Computed Mutational Analysis of a Nanobody Against a Planctopirus Peptidase A2 Domain-Containing Protein

The target was a peptidase A2 domain-containing protein from Planctopirus, possibly a single domain of it. The binder was a nanobody of 116 residues, and both chains were numbered sequentially from their first residue. Structures and binding outcomes alike were computed, and no experiment stands behind them.

Target sequence: MKGYINDRLEPVLPVYLLGNDDRSLRVEAIIDTGCTTYLVLDHGVIQELGLSPIGTGQYLTADGSLAIGDIFQVDVVTEFGRATVEAYGGGTTTLIGMALLAGFSLRMNIFAGGEVVLEALEDI

Starting nanobody sequence: EVKLVESGGGLVQPGGSLRLSCAASGSVSLLSAMGWYRQTPGKQRDLVADIFSAGSTNYGDSVKGRFTISRDNTKNTVYLQMNSLKPEDTAVYYCYGKRPFRPPYWGQGTQVTVSS

Computed backbone of the complex, before any changes:
Amino acid sequence: MKGYINDRLEPVLPVYLLGNDDRSLRVEAIIDTGCTTYLVLDHGVIQELGLSPIGTGQYLTADGSLAIGDIFQVDVVTEFGRATVEAYGGGTTTLIGMALLAGFSLRMNIFAGGEVVLEALEDI
Amino acid sequence: EVKLVESGGGLVQPGGSLRLSCAASGSVSLLSAMGWYRQTPGKQRDLVADIFSAGSTNYGDSVKGRFTISRDNTKNTVYLQMNSLKPEDTAVYYCYGKRPFRPPYWGQGTQVTVSS
């Protein structure tokens, strides 16, 4: 699975998100290795997918601070399949956290237009 | 790697109750959900219940209102309270641990038998 480094030096990984009533959205999500949850959804994505909160909680951001947000259930679709995860709402950017990438190798060529590569590790 | 250890199965009379436990150890942060499937001989495994880390739950239609799944996040353990048991609940119950995009982890299974 391939993404790219954008002009702000952010690692972008395009994914499809599935919401309510057969809604789907292709999102240019930013990988955030300082975020230990599965997914953080921006408000626009939540609205477009018609998601309703299932609770509230706290998560750790890249700078080590705690954020508080609503929790949503959402499906993520990649070439590796479809997965249901809990996502936090907040911020202005959809973020991929480390929990979503668990069991994968992540390689990045860190310059604008550089390659981002996600590969499944052998299961042990 | 994740290891799942089940307990609490056994023989019970119709209308009785059992409580199953499944403790997860190892790389438990990989699990997005934990839960139970059951299987009778010659049939595929059917969802009984699962629970996600924030507490959202799913139940199989045949067990709604009778079974309750819960989670102790400090012990990485899920519990299945089974009430009003019927002979058709007789099965091997498998704990499972779900993770995104990867095969789930399975326990060894525990027999539940509902019979007079």
């Amino acid at each position: 699975m391939k993404g790219y480094i954008n002009d702000r030096l952010e690692p972008v990984l395009p994914v499809y998100l599935l919401g309510n009533d057969d809604r789907s959205l292709r999102v240019e999500a930013i990988i955030d290795t300082g975020c230990t949850t599965y997914l953080v959804l921006d408000h626009g994505v939540i609205q477009e997918l018609g998601l309703s909160p299932i609770g509230t909680g706290q998560y750790l951001t890249a700078d080590g601070s705690l954020a508080i947000g609503d929790i949503f259930q959402v499906d993520v679709v990649t070439e590796f399949g479809r997965a249901t995860v809990e996502a936090y709402g907040g911020g202005t950017t959809t973020l991929i956290g480390m929990a979503l990438l668990a069991g994968f190798s992540l390689r990045m060529n860190i310059f604008a237009g550089g390659e981002v590569v996600l590969e499944a590790l052998e299961d042990i | 790697e994740v290891k799942l250890v089940e307990s609490g199965g056994g023989l019970v009379q119709p209308g009785g109750s059992l409580r199953l436990s499944c403790a997860a150890s190892g790389s438990v942060s990989l699990l997005s959900a934990m839960g139970w499937y059951r299987q009778t001989p010659g049939k595929q495994r059917d969802l009984v219940a699962d629970i996600f880390s924030a507490g959202s739950t799913n139940y199989g239609d045949s067990v709604k209102g009778r079974f309750t799944i819960s989670r102790d996040n400090t012990k990485n353990t899920v519990y299945l309270q089974m009430n009003s048991l019927k002979p058709e609940d007789t099965a091997v119950y498998y704990c499972y641990g779900k993770r995104p995009f990867r095969p789930p982890y399975w326990g060894q299974g525990t027999q539940v038998t509902v019979s007079s």

The site combined a greasy patch, including the target's Val76, Phe80, Leu100 and Phe104, with polar features at Tyr38, Gln73 and Glu86 and exposed backbone near the chain's end. In the starting design, CDR1 met Tyr38 and Ala102, CDR2 lay along Glu86, and CDR3 placed Phe101 in the greasy patch. Each mutant below was compared with the running best, which at first was this starting design.

The interaction between the target and the p.Phe52His, p.Phe101Val mutant was predicted to suffer badly. In the running best, Phe52 in CDR2 packed on the target's Thr84 and Glu86, while Phe101 in CDR3 filled the patch from Val76 to Phe104. The model could not place either new side chain reliably. Both mutations removed a phenyl ring, which probably cost hydrophobic contact. The running best was kept.

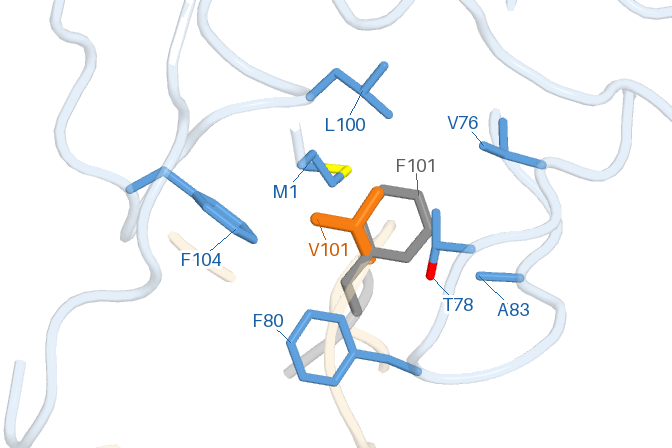
Close-up of p.Phe101Val, with the old side chain in gray, the new one in orange and the target's residues, including Val76, Phe80, Leu100 and Phe104, in blue. The close-ups each come from a single predicted structure, whose polar contacts are dashed; only those that persist from model to model count as bonds in the text.

Entry — p.Leu31Tyr, p.Phe101Tyr, p.Arg102Ser, binder against the target: a predicted regression from the running best. Tyr31 in CDR1 kept its backbone hydrogen bond to the target's Tyr38, and Tyr101 kept all of Phe101's packing while adding a bond to the backbone of Val76. Ser102, however, held no lasting contact, whereas Arg102 had packed on Phe104 and bonded to the backbone of Leu121. The shorter side chain at 102 may explain the drop. None of the three mutations was carried forward.

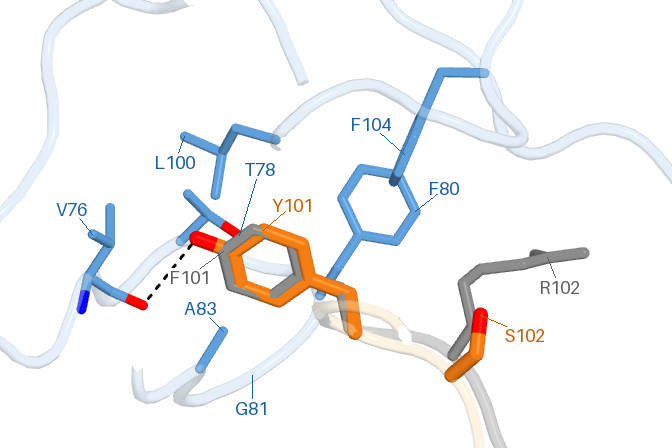
Close-up of p.Phe101Tyr and p.Arg102Ser near the target's Val76, Phe80, Leu100 and Phe104.

The p.Ser32Val, p.Pro100Val mutant should bind the target about as well as the running best, according to the prediction. Val32 in CDR1 lost a backbone hydrogen bond to the target's Tyr38 but packed on Tyr38 and Val85. Val100 in CDR3 kept only the Tyr38 part of proline's packing, which had also covered Val85 and Leu100. Arg99 lost its salt bridge with Asp123 as well. The contacts do not explain why these losses left the ranking level. The running best stayed unchanged.

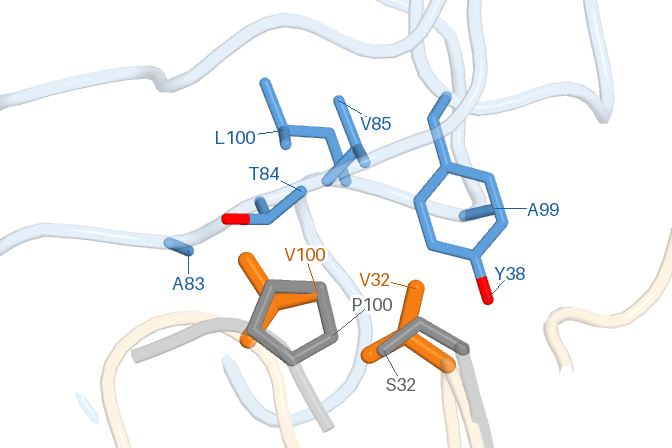
Close-up of p.Pro100Val and p.Ser32Val near the target's Tyr38, Val85 and Leu100.

The interaction between the target and the p.Leu31Arg, p.Pro100Leu mutant was predicted to suffer badly. Leu31 had given a backbone hydrogen bond to the target's Tyr38, and Pro100 had packed on Tyr38, Val85 and Leu100. Neither replacement could be positioned with any certainty, so the new contacts are unknown. A charge introduced at 31 may have been unwelcome, but the two mutations cannot be separated. Both were dropped.

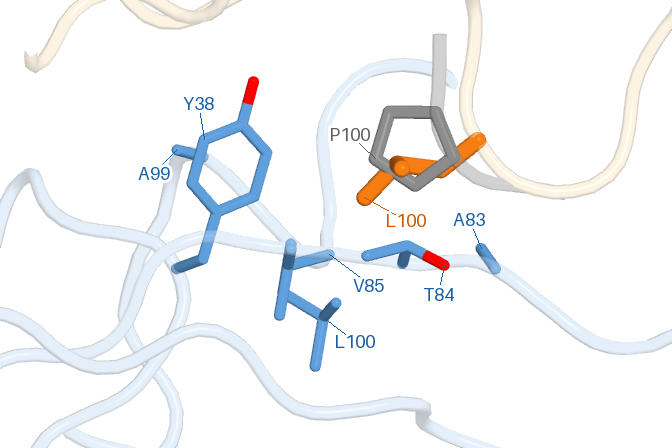
Close-up of p.Pro100Leu near the target's Tyr38, Val85 and Leu100.

Entry — p.Ala54Leu, p.Arg99His, binder against the target: a predicted improvement on the running best. In CDR2, Leu54 kept alanine's packing on the target's Ile71 and Glu86 and its backbone hydrogen bond to Glu86, then reached Tyr88 too. In CDR3, His99 gave up the salt bridge with Asp123 for bonds to the backbone of Ala99 and Leu100. The larger hydrophobic side chain at 54 probably helped, though His99 changed alongside it. Leu54 and His99 were both carried forward.

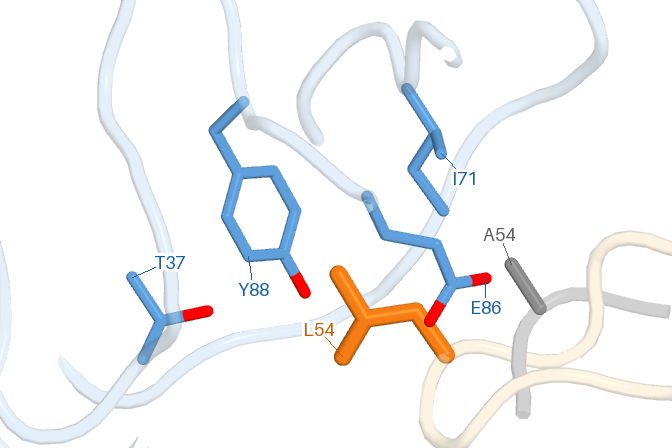
Close-up of p.Ala54Leu near the target's Ile71, Glu86 and Tyr88.

The p.Thr57Ala, p.Phe101Trp mutant should bind the target less tightly than the running best, by prediction. Residue 57 in CDR2 touched the target's Gln73 only lightly before and after. Trp101 gained Leu13 and Ile96 but lost Val76, and elsewhere Ser53 let go of Tyr38 and Gly55 lost its backbone hydrogen bond to Glu86. Tryptophan's extra bulk may have disturbed the fit. The running best kept Thr57 and Phe101.

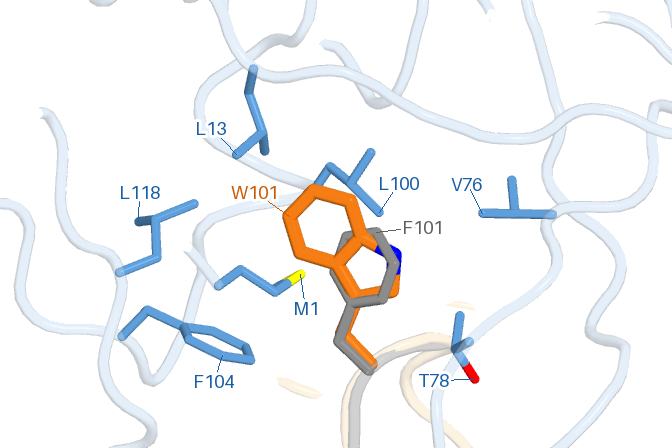
Close-up of p.Phe101Trp near the target's Met1, Leu13, Leu100 and Phe104.

The interaction between the target and the p.Ser29Phe, p.Lys98Arg mutant was predicted to benefit. Ser29 in CDR1 had only grazed the target's Ala102; Phe29 packed on Ala102 and Ile124. Lys98 in CDR3 had been similarly idle beside Thr84, whereas Arg98 bonded to the backbone of Phe80 and packed on Ala83. Two nearly unused positions thus gained contacts, a likely reason for the gain, although His99 lost its bond to the backbone of Ala99. Phe29 and Arg98 joined the running best.

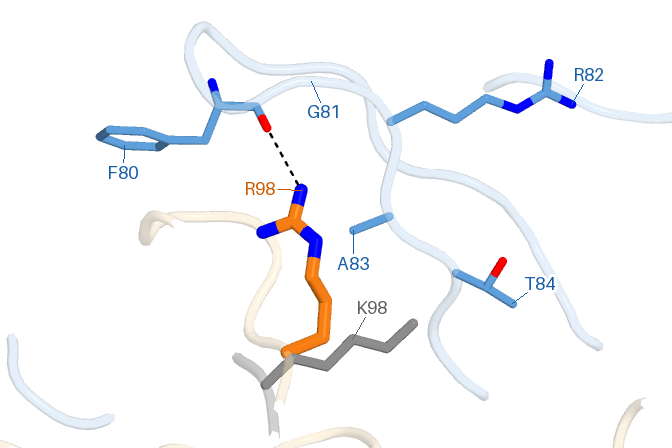
Close-up of p.Lys98Arg near the target's Phe80, Ala83 and Thr84.

Entry — p.Ser27Thr, p.Ser53Pro, p.Phe101Tyr, binder against the target: a predicted improvement on the running best. In CDR1, Thr27 exchanged serine's bond to the backbone of the target's Ile124 for packing on that residue. In CDR2, Pro53 lost a backbone hydrogen bond to Glu86 and made only light contact. Tyr101 kept phenylalanine's packing on Met1, Thr78, Leu100 and Phe104. These local changes do not explain the gain, though His99 also recovered its bond to the backbone of Ala99. All three mutations were carried forward.

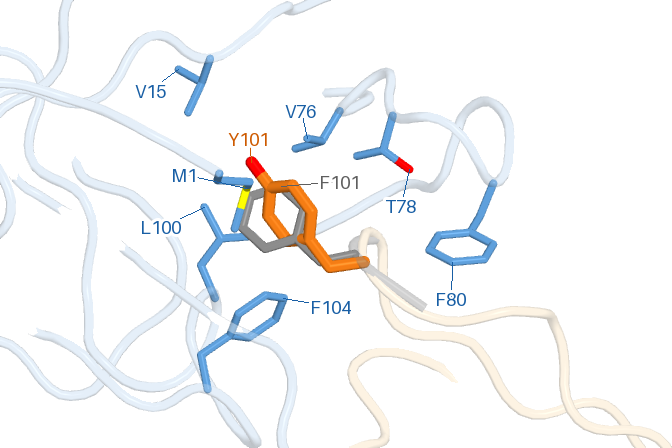
Close-up of p.Phe101Tyr near the target's Met1, Thr78, Leu100 and Phe104.

The p.Leu54Tyr, p.Arg98Leu, p.Arg102Val mutant should bind the target far less tightly than the running best, by prediction. Tyr54 kept Glu86 and Tyr88 but swapped Ile71 for Tyr38. Leu98 still packed on Ala83 without arginine's bond to the backbone of Phe80, and Val102 lost arginine's bonds to the backbone of Gly103 and Leu121. Replacing two arginines with side chains that cannot hydrogen-bond probably contributed. The running best was retained.

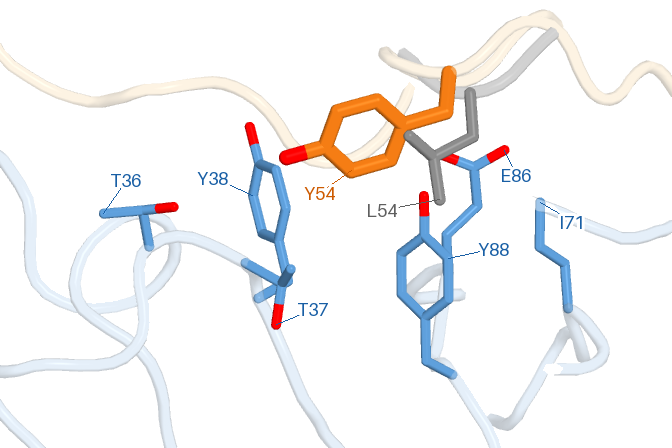
Close-up of p.Leu54Tyr near the target's Tyr38, Ile71, Glu86 and Tyr88.

The interaction between the target and the p.His99Ile, p.Pro103Val mutant was predicted to suffer badly. His99 had bonded to the backbone of the target's Ala99 and Leu100; Ile99 packed on Ile124 instead. Val103, also in CDR3, lost proline's packing on Phe80. The whole binder shifted, and Glu1 lost its backbone pairing with Ile124. Isoleucine's inability to replace histidine's hydrogen bonds is one plausible cause. Neither mutation was kept.

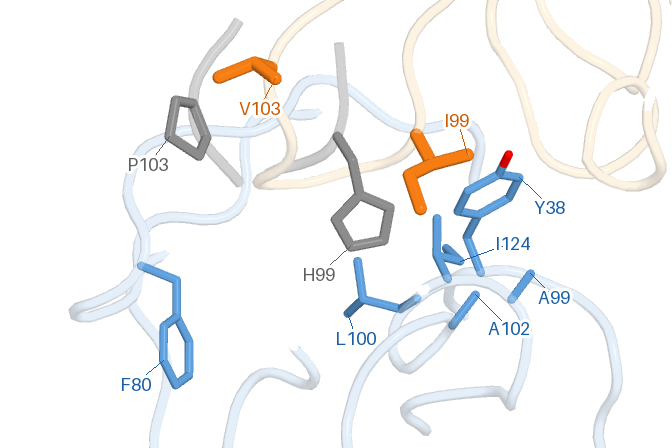
Close-up of p.His99Ile and p.Pro103Val near the target's Phe80, Ala99, Leu100 and Ile124.

Entry — p.Phe52Tyr, p.Ser56Thr, binder against the target: a predicted regression from the running best. Both positions lie in CDR2. Tyr52 packed on the target's Thr84 and Glu86 just as phenylalanine had. Thr56 kept its hydrogen bonds to Glu86 but exchanged the one to Gln73 for packing. That lost bond may matter, yet the contacts changed too little to settle the question. Phe52 and Ser56 remained.

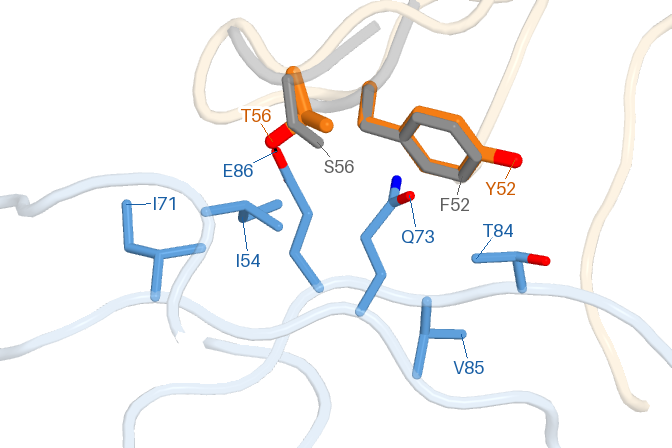
Close-up of p.Ser56Thr and p.Phe52Tyr near the target's Ile54, Gln73, Thr84 and Glu86.

The p.Leu54His, p.Arg98Met mutant should bind the target far less tightly than the running best, by prediction. His54 retained leucine's contacts with the target's Ile71, Glu86 and Tyr88 and even added hydrogen bonds to the last two. Met98 kept the packing on Ala83 but not the bond to the backbone of Phe80, and Leu31 lost its backbone hydrogen bond to Tyr38. The loss of arginine's polar contact may have outweighed the gains at 54. Leu54 and Arg98 stayed in place.

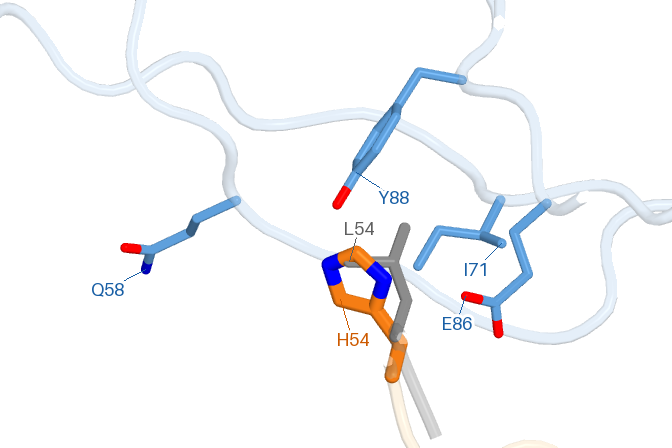
Close-up of p.Leu54His near the target's Ile71, Glu86 and Tyr88.

The interaction between the target and the p.Tyr101His, p.Arg102Ser mutant was predicted to suffer badly. His101 touched the same target residues as tyrosine: Met1, Thr78, Leu100 and Phe104. Ser102 merely brushed Phe80, losing arginine's bonds to the backbone of Gly103 and Leu121. A more polar ring in a greasy patch and a shortened side chain beside it could both have contributed. The running best kept Tyr101 and Arg102.

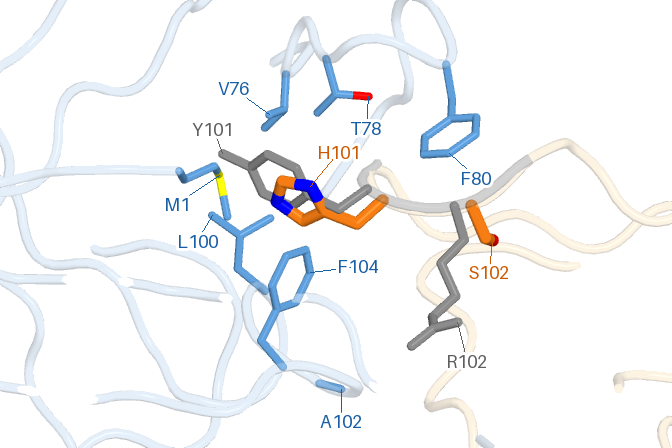
Close-up of p.Tyr101His and p.Arg102Ser near the target's Met1, Thr78, Leu100 and Phe104.

Entry — p.Leu30Tyr, p.Leu54Ser, p.Gly55Ala, binder against the target: a predicted regression from the running best. Tyr30 in CDR1 kept the target's Ala102 but lost Ile124. In CDR2, Ser54 hydrogen-bonded to Glu86 but gave up leucine's packing on Ile71, Glu86 and Tyr88, and Ala55 lost glycine's backbone hydrogen bond to Glu86. Lost hydrophobic contact at 54 probably contributed, but three mutations came together. All were set aside.

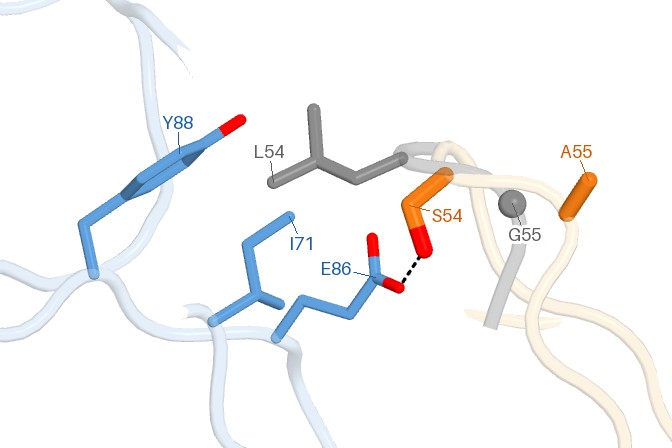
Close-up of p.Leu54Ser and p.Gly55Ala near the target's Ile71, Glu86 and Tyr88.

The p.Pro53Thr, p.Arg98Lys, p.His99Arg mutant should bind the target far less tightly than the running best, by prediction. Thr53 gained packing on the target's Tyr38 and a backbone hydrogen bond to Glu86. Lys98 found no stable partner, and Arg99 bonded to the backbone of Ile124 rather than that of Ala99 and Leu100. The binder also shifted. Positive charge alone apparently did not replace arginine's contacts at 98. The running best was unchanged.

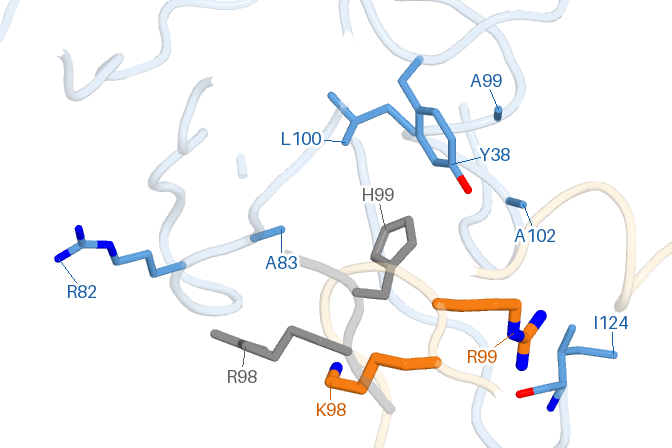
Close-up of p.His99Arg and p.Arg98Lys near the target's Ala83, Ala99, Leu100 and Ile124.

The interaction between the target and the p.Pro53His, p.Tyr101Trp mutant was predicted to suffer badly. His53 packed on the target's Tyr38 and Glu86, and Trp101 spread across the patch from Val76 to Phe104, bonding to the backbone of Val76 and Gly81. Meanwhile, Glu1, Thr27 and Leu30 lost contacts at Ile124 or Ala102. Accommodating the bulkier ring may have cost those contacts. Neither mutation was adopted.

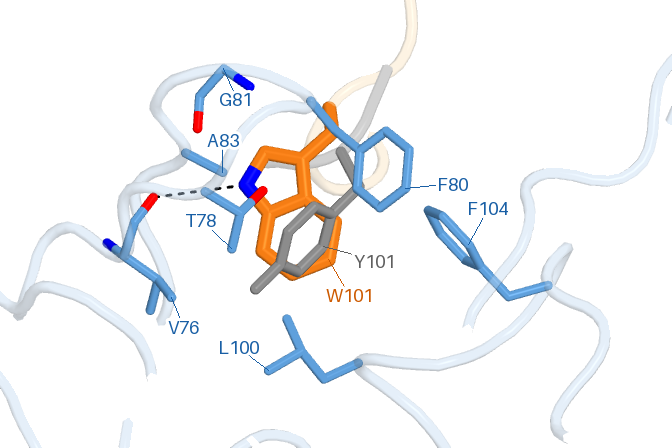
Close-up of p.Tyr101Trp near the target's Val76, Phe80, Leu100 and Phe104.

The overall best was therefore the mutant carrying p.Ser27Thr, p.Ser29Phe, p.Ser53Pro, p.Ala54Leu, p.Lys98Arg, p.Arg99His and p.Phe101Tyr. It was predicted to bind far better than the starting design, with a confidently modelled interface.

Final nanobody sequence: EVKLVESGGGLVQPGGSLRLSCAASGTVFLLSAMGWYRQTPGKQRDLVADIFPLGSTNYGDSVKGRFTISRDNTKNTVYLQMNSLKPEDTAVYYCYGRHPYRPPYWGQGTQVTVSS

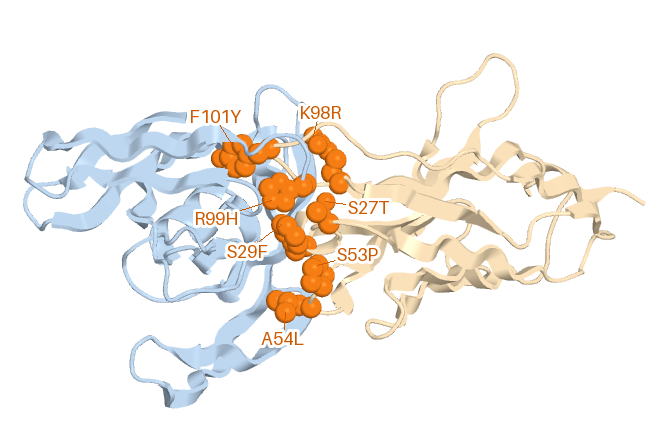
The whole final complex, with the target in pale blue, the binder in pale orange and the side chains that differ from the start as orange spheres.

The predictions favored a binder whose CDR3 combined an aromatic residue with precise polar contacts. At 101, tyrosine or phenylalanine suited the greasy patch, while valine, histidine and tryptophan appeared only in poorer mutants. Arginine was favored at 98 and 102, where its side chain reached target backbone; lysine, leucine and methionine at 98, and serine and valine at 102, all coincided with losses. Histidine at 99 served the backbone of the target's Ala99 and Leu100 better, it seems, than arginine or isoleucine. In CDR2, leucine at 54 covered Ile71 and Tyr88, and keeping Phe52, Gly55 and Ser56 preserved the contacts around Glu86. In CDR1, Thr27, Phe29 and Leu30 supplied packing near Ala102 and Ile124. What to avoid, on this evidence, is trimming the arginines, overfilling the patch at 101, or judging a mutation by its number of contacts alone. Every mutation was tried in company, so each of these preferences remains provisional.